# Substitutions in a nanobody designed against TsaE

The starting design was a 122-residue nanobody directed at the tRNA threonylcarbamoyladenosine biosynthesis protein TsaE from Clostridia. All structures and binding outcomes here were computed, not measured.

Target sequence: MSEVTRFMTHGQEETIALASAVAQMLAPGDTVLLHGDLGAGKSVFARGLGRGLGVTGAMPSPTFVLLIPHEGRVPFYHYDLYRISDPDEFEQAGLDEFIGGDGVAAVEWPEMADLDVEPALTVTIERTDDDDAARVISIVNAGVKGYNPEALSRWRTEA

Starting nanobody: QVQLAESGGGLVQAGGSLRLSCAASGRTSSIFQEGWFRQAPGKERDFVAGIYLSSGNTYYADSVKGRFTITRDNYKNTLYLQMDSLKPEDTAVYYCKGTVKLGERWKIVQVWGQGTLVTVSS

Co-folded model of the target and the binder:
Amino acid sequence: MSEVTRFMTHGQEETIALASAVAQMLAPGDTVLLHGDLGAGKSVFARGLGRGLGVTGAMPSPTFVLLIPHEGRVPFYHYDLYRISDPDEFEQAGLDEFIGGDGVAAVEWPEMADLDVEPALTVTIERTDDDDAARVISIVNAGVKGYNPEALSRWRTEA
Amino acid sequence: QVQLAESGGGLVQAGGSLRLSCAASGRTSSIFQEGWFRQAPGKERDFVAGIYLSSGNTYYADSVKGRFTITRDNYKNTLYLQMDSLKPEDTAVYYCKGTVKLGERWKIVQVWGQGTLVTVSS
Repeated sequence: MSEVTRFMTHGQEETIALASAVAQMLAPGDTVLLHGDLGAGKSVFARGLGRGLGVTGAMPSPTFVLLIPHEGRVPFYHYDLYRISDPDEFEQAGLDEFIGGDGVAAVEWPEMADLDVEPALTVTIERTDDDDAARVISIVNAGVKGYNPEALSRWRTEA
Repeated sequence: QVQLAESGGGLVQAGGSLRLSCAASGRTSSIFQEGWFRQAPGKERDFVAGIYLSSGNTYYADSVKGRFTITRDNYKNTLYLQMDSLKPEDTAVYYCKGTVKLGERWKIVQVWGQGTLVTVSS
């Protein structure tokens, strides 16, 4: 059953903290699909995921290279598909290699490859009209067995 | 769709060897990755080994590197796990997993076998 859970964060540190808590729930083979407009906070969320998986080095944006692998308690594969010009490029570049494999994948702009994955968390990050630092973060779970939104209750919002 | 069936589990003494098999049937051309996971009593399912089919690249959990070898017979659509130098902590139900692409859209899902028990006695 797919259920939307909604969260509110104020500033990058809270978004990183929420993402780090989500990362504790992930296992090899799980994927996080990150949606949101440019500048909404997808890369901030991805850094939080990496930190929560124990990645200790720099996590630069993979916008130009499409994929940067990291080592945490399991491999962490950070994709940014913004620059994909053709959905077939995903397969042609071999980018599917690390989806559903030995680690956890976080994919920014998955719609550029028309990417739909199970198991996955689909995370949508939106700005609010009245607070530039605030983000509404919606999570839809499609088969990630460890996902427990009750452990995220301190960020939960009702809308 | 895709169906996976494991075999080859059993009881073996520490230091021994065992070879697991996983036969894939159905729409096997849709599989692009396969792997082995294991679940010990009271624990979560852990990654063991994986293979990316187009390149043949293989991946191993640190706990099994140098002892386990994953291979695939692409003609028979059969995945193997050769387990050498077995330890009591390798005792688990071993599961075969396939990662498949469905339809014309990039829908990626996972298919699991029913599992085969490996018991390593001390």

Residues are numbered sequentially along each chain, without an antibody numbering scheme. The nanobody sat on an acidic surface. Its CDR1 and CDR2 met the target helix bearing D96 and E97, while framework F47 rested on target P28 and D102. In CDR3, W106 covered target F90, E91, D96 and L115, and the main chain of W106 and I108 paired with the target strand D116–E118.

Each candidate was built on and compared with the template, the best design up to that point.

## 1. K101→W/W106→F

With K101→W/W106→F engineered into CDR3, the target was predicted to find the nanobody a far looser partner. Binder K101 had formed a salt bridge with target E91, and W106 had covered the neighbouring F90/L115 patch. The candidate removed that charge and shrank the ring, but no reliable complex emerged to show which mattered.

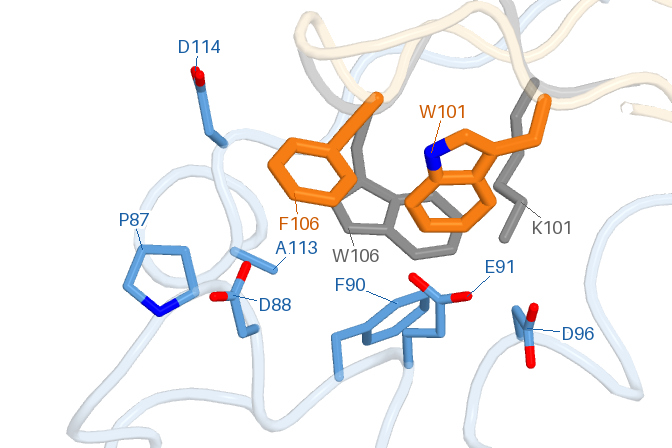
W106→F and K101→W laid onto the earlier pose near target F90, E91 and D96, with old side chains gray, new ones orange and target residues blue. These views use one predicted model apiece and draw its polar contacts as dashes; a bond that most other predictions lack is treated as absent in the text.

## 2. S54→R/K101→W

The S54→R/K101→W variant, modelled with the target, appeared a much weaker binder. S54 in CDR2 had made no stable contact, whereas K101 had paired with target E91. The binding mode was again uncertain. Suspicion fell on the shared K101→W, although it had not been tested alone.

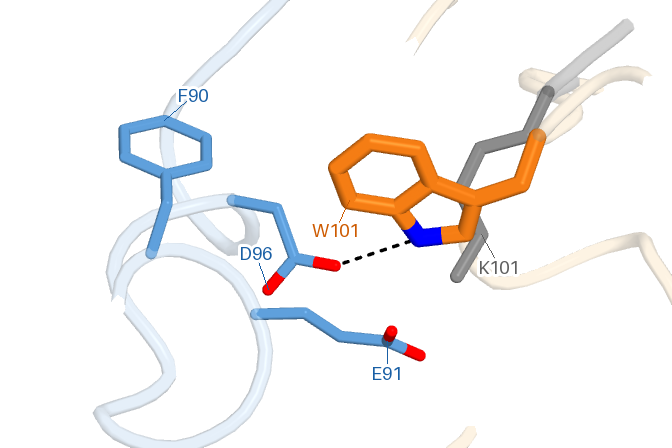
K101→W beside target F90, E91 and D96.

## 3. Q33→R/I108→R

Against the target, Q33→R/I108→R made for a far worse predicted binder. Q33 in CDR1 had hydrogen-bonded to the backbone of target D96, E97 and I99, and I108 in CDR3 had lain against I99 and V117. No dependable pose was found. Long, charged side chains may fit these sites poorly despite the acidic surroundings.

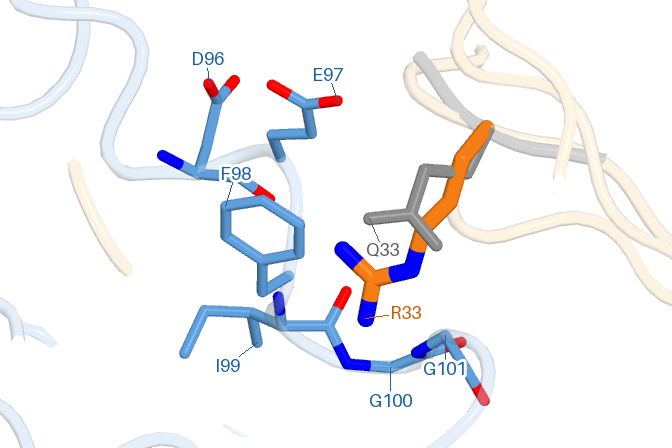
Q33→R laid onto the earlier pose, with target D96 through G101.

## 4. Q33→F/E104→G

Once the binder acquired Q33→F/E104→G, the complex was expected to be much less stable. Phenylalanine cannot make the hydrogen bonds that Q33 offered the target backbone. E104 had no lasting contact, but glycine could have loosened CDR3. With the pose unresolved, both explanations remained conjecture.

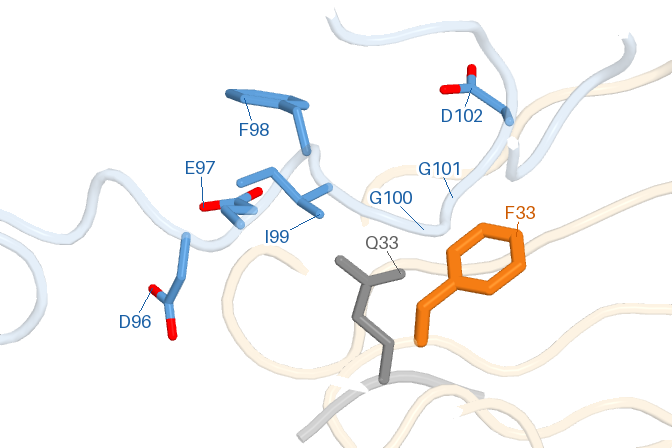
Q33→F near target D96, E97 and I99.

## 5. S54→R/W106→F

S54→R/W106→F improved predicted affinity for the target. Where serine had been idle, R54 lay against target E91 and formed salt bridges with E91 and D96. F106 kept the tryptophan's packing and its main-chain bond to target D116, while binder Q33 lost its bond to the D96 backbone. The new charge pairing was a plausible cause, though neither substitution was isolated. The candidate became the template.

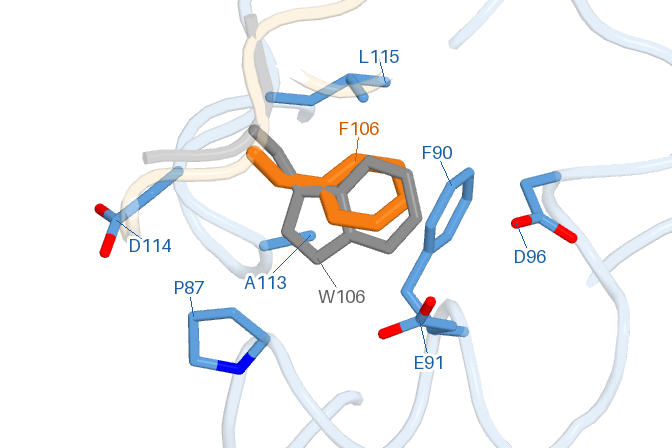
W106→F among target F90, E91, D96 and L115.

## 6. Y59→R

When Y59→R was introduced into CDR2, binding was predicted to improve. Tyrosine had hydrogen-bonded to target E97 and leaned on E97 and F98. Arginine kept the F98 contact, formed salt bridges with E97 and D102, and hydrogen-bonded to Y77. A long cation evidently suited this acidic site with aromatic neighbours, and R59 was carried forward.

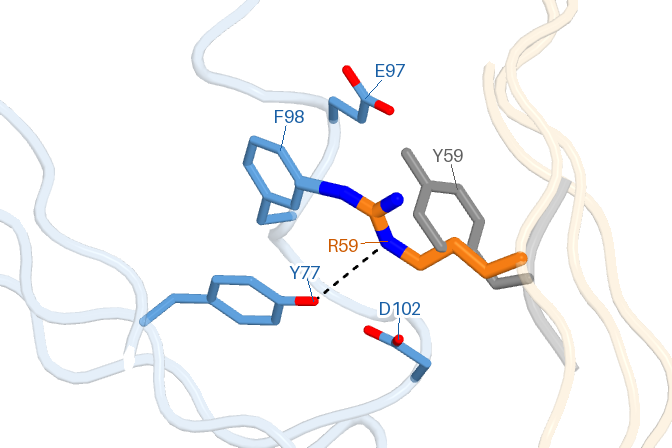
Y59→R with target Y77, E97, F98 and D102.

## 7. R54→F/R59→N

With R54→F/R59→N in place, the target was expected to hold the nanobody far more loosely. F54 made no persistent contact, giving up the salt bridges to target E91 and D96. N59 retained only packing and hydrogen bonding at D102. Losing the positive charges probably outweighed a new salt bridge from binder K101 to target D96.

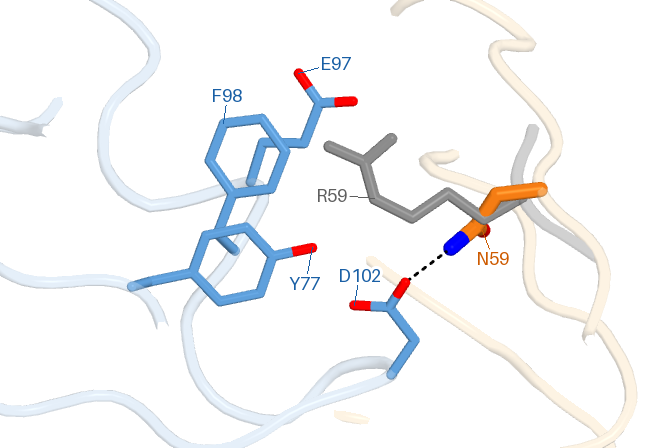
R59→N facing target Y77, E97, F98 and D102.

## 8. Q33→N/R54→K

In the modelled complex, the Q33→N/R54→K variant seemed a much weaker binder. N33 preserved the bonds to the backbone of target E97 and I99, but K54 paired only with D96 and no longer reached E91. Binder Y52 shifted from target D96 toward F98 and D102, and N57 released E97. Even these conservative changes seemed to disturb CDR2.

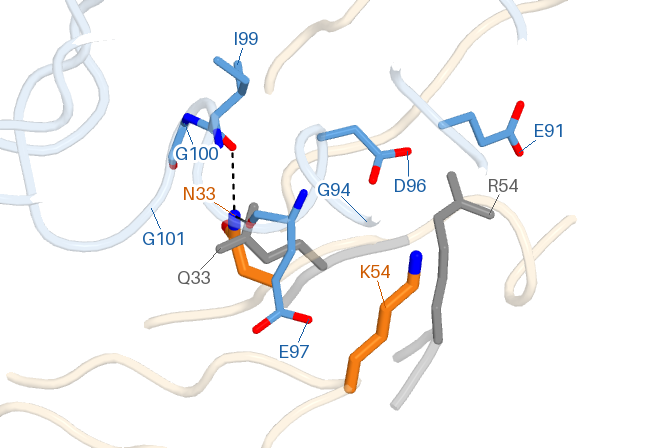
Q33→N and R54→K around target E91, D96, E97 and I99.

## 9. T99→Y/F106→M

T99→Y/F106→M in CDR3 gave a far poorer binder by prediction. Y99 kept the threonine's bond to the target G100 backbone and added packing on G100 and G101. M106 still touched F90 and L115 but lost the phenylalanine's contacts with P87, D88 and E91. A flexible chain may have covered this patch less well than a ring, though the bulkier Y99 could also have contributed.

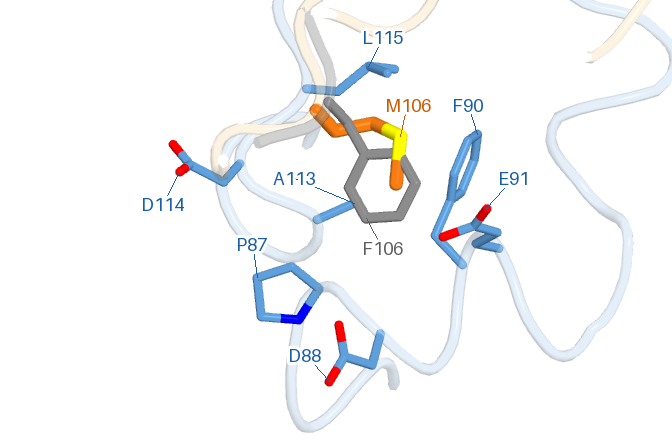
F106→M near target P87, D88, F90, E91 and L115.

## 10. R54→S/N57→R

On taking up R54→S/N57→R, the binder was predicted to form a less stable complex. R57 replaced a hydrogen bond to target E97 with a salt bridge, but S54 left E91 and D96, and binder F106 slipped off E91 and L115. CDR2 kept its net charge, suggesting that the placement of the arginine mattered.

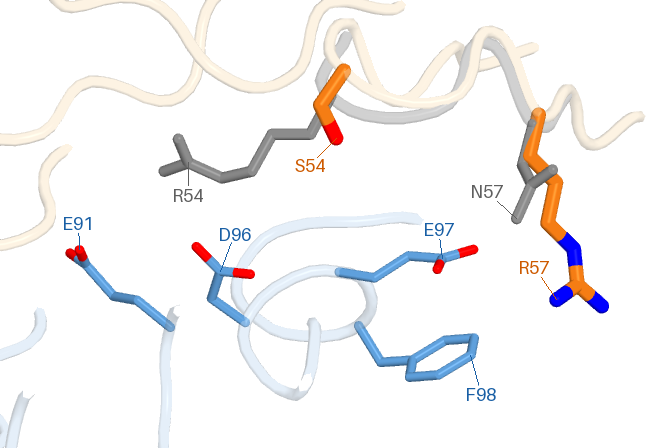
R54→S and N57→R with target E91, D96, E97 and F98.

## 11. Y52→L/R54→E

Y52→L/R54→E sharply weakened computed affinity. Y52 had rested on target D96 and E97 and hydrogen-bonded to D96, a bond leucine's side chain cannot make. E54 put a negative charge where arginine had paired with E91 and D96. Repulsion was likely, but no trustworthy pose was available to confirm it.

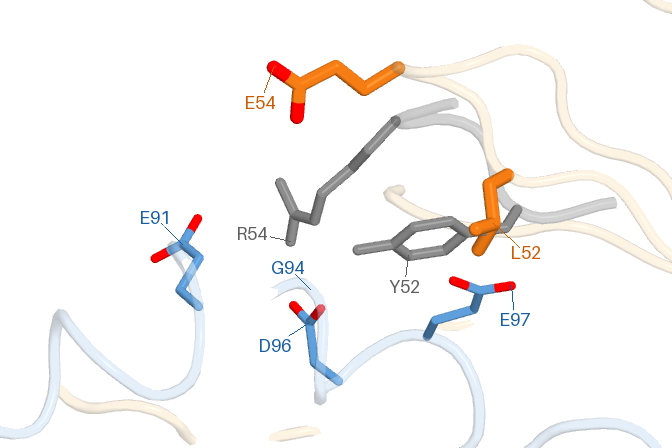
Y52→L and R54→E near target E91, G94, D96 and E97.

## 12. Y52→V/R59→T

Introducing Y52→V/R59→T was predicted to weaken binding greatly. V52 touched only target E97, and T59 only D102, without the former hydrogen bonds and salt bridges. Binder R54 also lost its pairing with D96, and N57 its bond to E97. The short, branched side chains apparently lacked the reach to hold CDR2 in place.

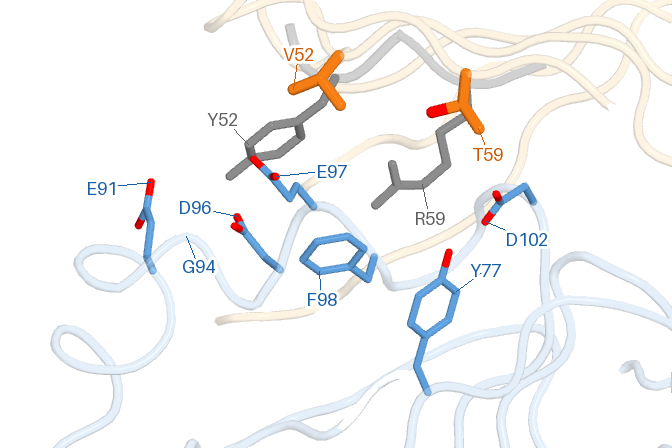
R59→T and Y52→V with target Y77, D96, E97, F98 and D102.

## 13. Q33→N

With Q33→N alone, the target was predicted to find the nanobody a looser partner. Asparagine bonded to the backbone of target E97 and I99 just as glutamine had, so its own contacts did not explain the result. The cost may have been indirect: binder Y52 left target D96 for Y77, F98 and G101, and R54 stopped packing on E91.

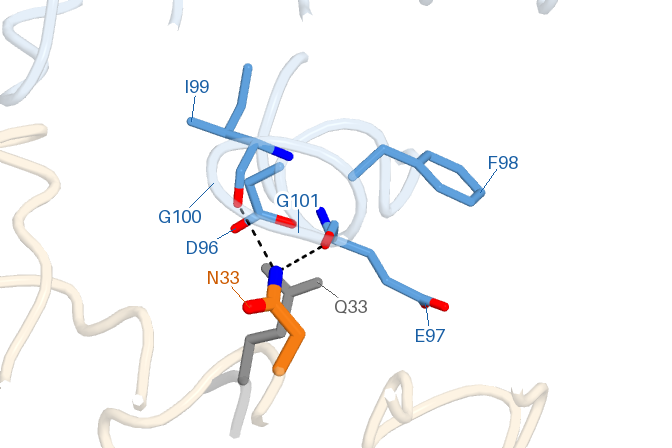
Q33→N alongside target D96 through G101.

## 14. Y52→R/N57→G

Modelled against the target, the Y52→R/N57→G variant appeared to bind more weakly. R52 lay on target E97 and F98 without forming a salt bridge or keeping the tyrosine's bond to D96. G57 gave up the bond to E97, and binder R54 switched from E91 to E97. Extra positive charge seemingly did not repay these losses.

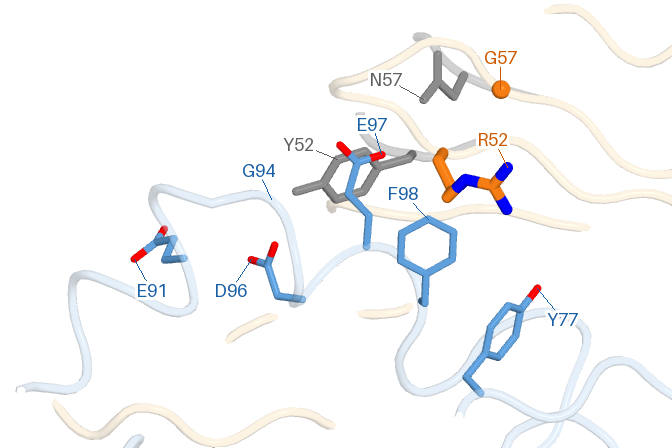
Y52→R and N57→G near target E91, D96, E97 and F98.

## 15. I108→M/Q110→K

I108→M/Q110→K made for a much worse binder in the predictions. I108 had contacted target I99 and V117 from within the strand pairing, while Q110 had touched P119 and bonded to the G29 backbone. The candidate could not be placed with confidence. Isoleucine's branched, strand-favoring shape may have mattered, but the loss of Q110 could equally have been responsible.

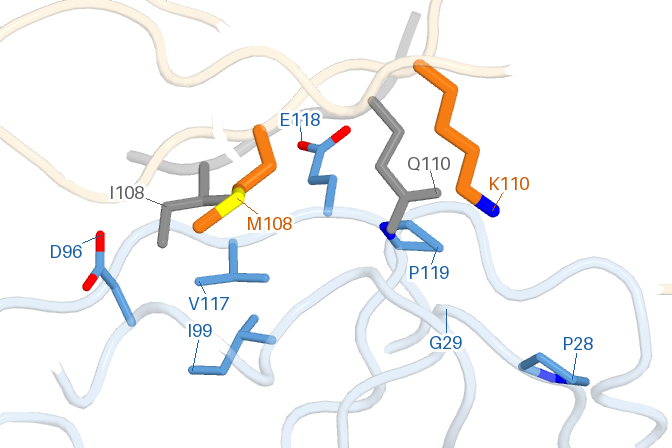
I108→M and Q110→K with target G29, I99, V117 and P119.

## 16. R54→H/R59→V

Given R54→H/R59→V, the complex was expected to be far less stable. H54 made no consistent contact, and V59 merely rested on target D102. Both are shorter than arginine and largely or wholly uncharged, and the loss of their predecessors' salt bridges to E91, D96, E97 and D102 probably explained the decline.

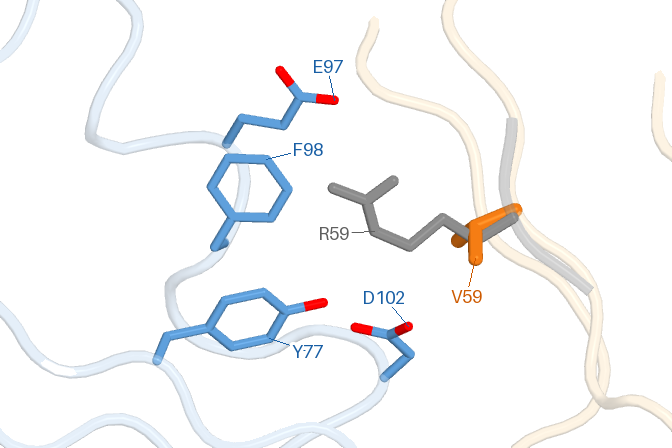
R59→V opposite target Y77, E97, F98 and D102.

## 17. Q33→N/K101→W

Q33→N/K101→W raised predicted affinity, and the candidate became the template. N33 kept the backbone bonds to target E97 and I99. W101 traded the lysine's salt bridge with E91 for packing on F90, E91, D96 and L115 and a hydrogen bond to D96, occupying the patch first held by W106. Binder F32 gained contact with target E97 and I99, while Y52 left D96.

Because Q33→N alone had been unfavorable, the gain pointed to W101. That tryptophan had fared badly in candidates 1 and 2, so its benefit appeared to depend on the surrounding substitutions.

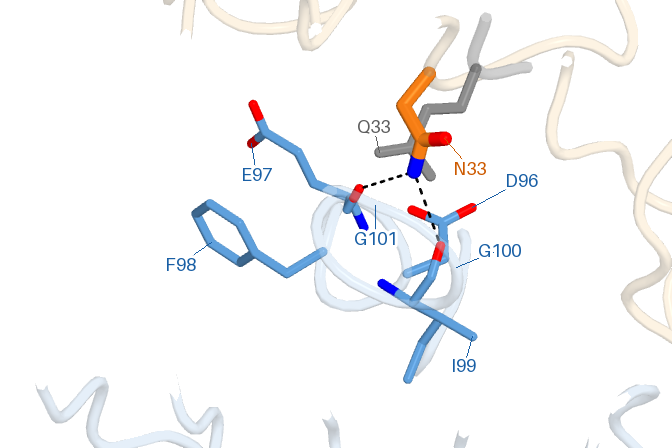
Q33→N next to target E97, I99 and neighbouring residues.

## 18. R105→Y/F106→H

When R105→Y/F106→H was introduced into CDR3, binding was computed to weaken greatly. In the template, R105 had paired with target E91 and F106 had rested on D114. Y105 made no stable contact, and H106 kept only the main-chain bond to D116. The lost salt bridge and ring packing may both have contributed.

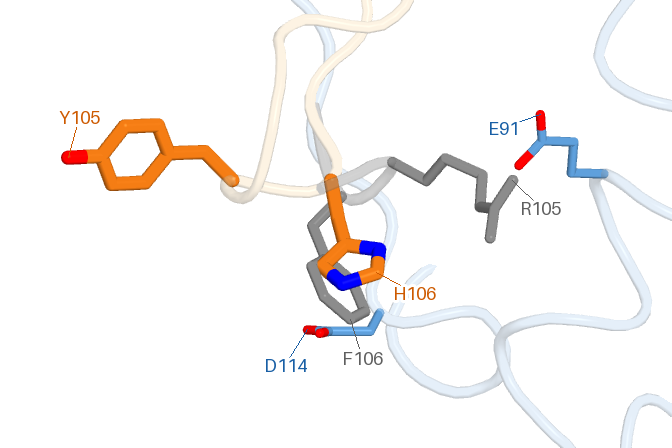
F106→H and R105→Y near target E91 and D114.

## The final design and what the target favored

Candidate 17 was the best design overall. It carried Q33→N/S54→R/Y59→R/K101→W/W106→F, had a confidently modelled interface, and was predicted to bind far better than the starting nanobody.

Final nanobody: QVQLAESGGGLVQAGGSLRLSCAASGRTSSIFNEGWFRQAPGKERDFVAGIYLRSGNTRYADSVKGRFTITRDNYKNTLYLQMDSLKPEDTAVYYCKGTVWLGERFKIVQVWGQGTLVTVSS

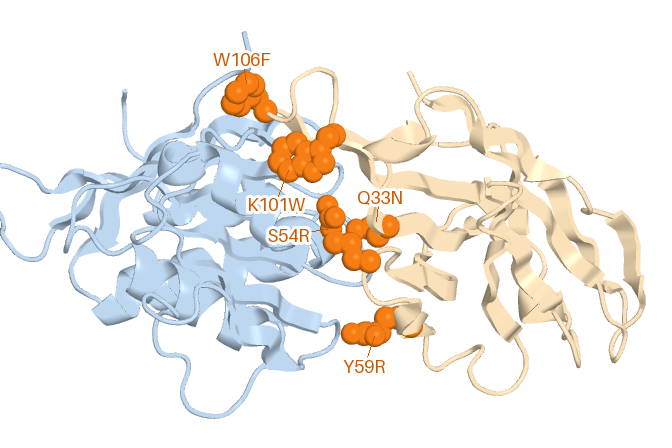
The final complex, with the target pale blue, the binder pale orange and side chains that differ from the start as orange spheres.

The predictions favored arginine at binder positions 54 and 59, which ended up paired with target D96 and D102, and the retention of R105 opposite E91. They also favored an aromatic ring on the target's F90/L115 patch, finally supplied by W101, with F106 alongside on D114. Position 33 suited an amide able to bond to the backbone of target E97 and I99, although asparagine showed no advantage on its own. Binder Y52 on target E97 and F98, T99 at the G100 backbone, and I108 and Q110 along the D116–P119 stretch were best left intact.

The predictions argued against shortening, neutralizing or reversing the charge of either CDR2 arginine, placing bulky residues at position 33, or using methionine or histidine at 106. Most of this evidence came from paired substitutions, so individual blame remained uncertain. Positive charge was favored where it could reach a carboxylate without displacing existing hydrogen bonds or nonpolar packing.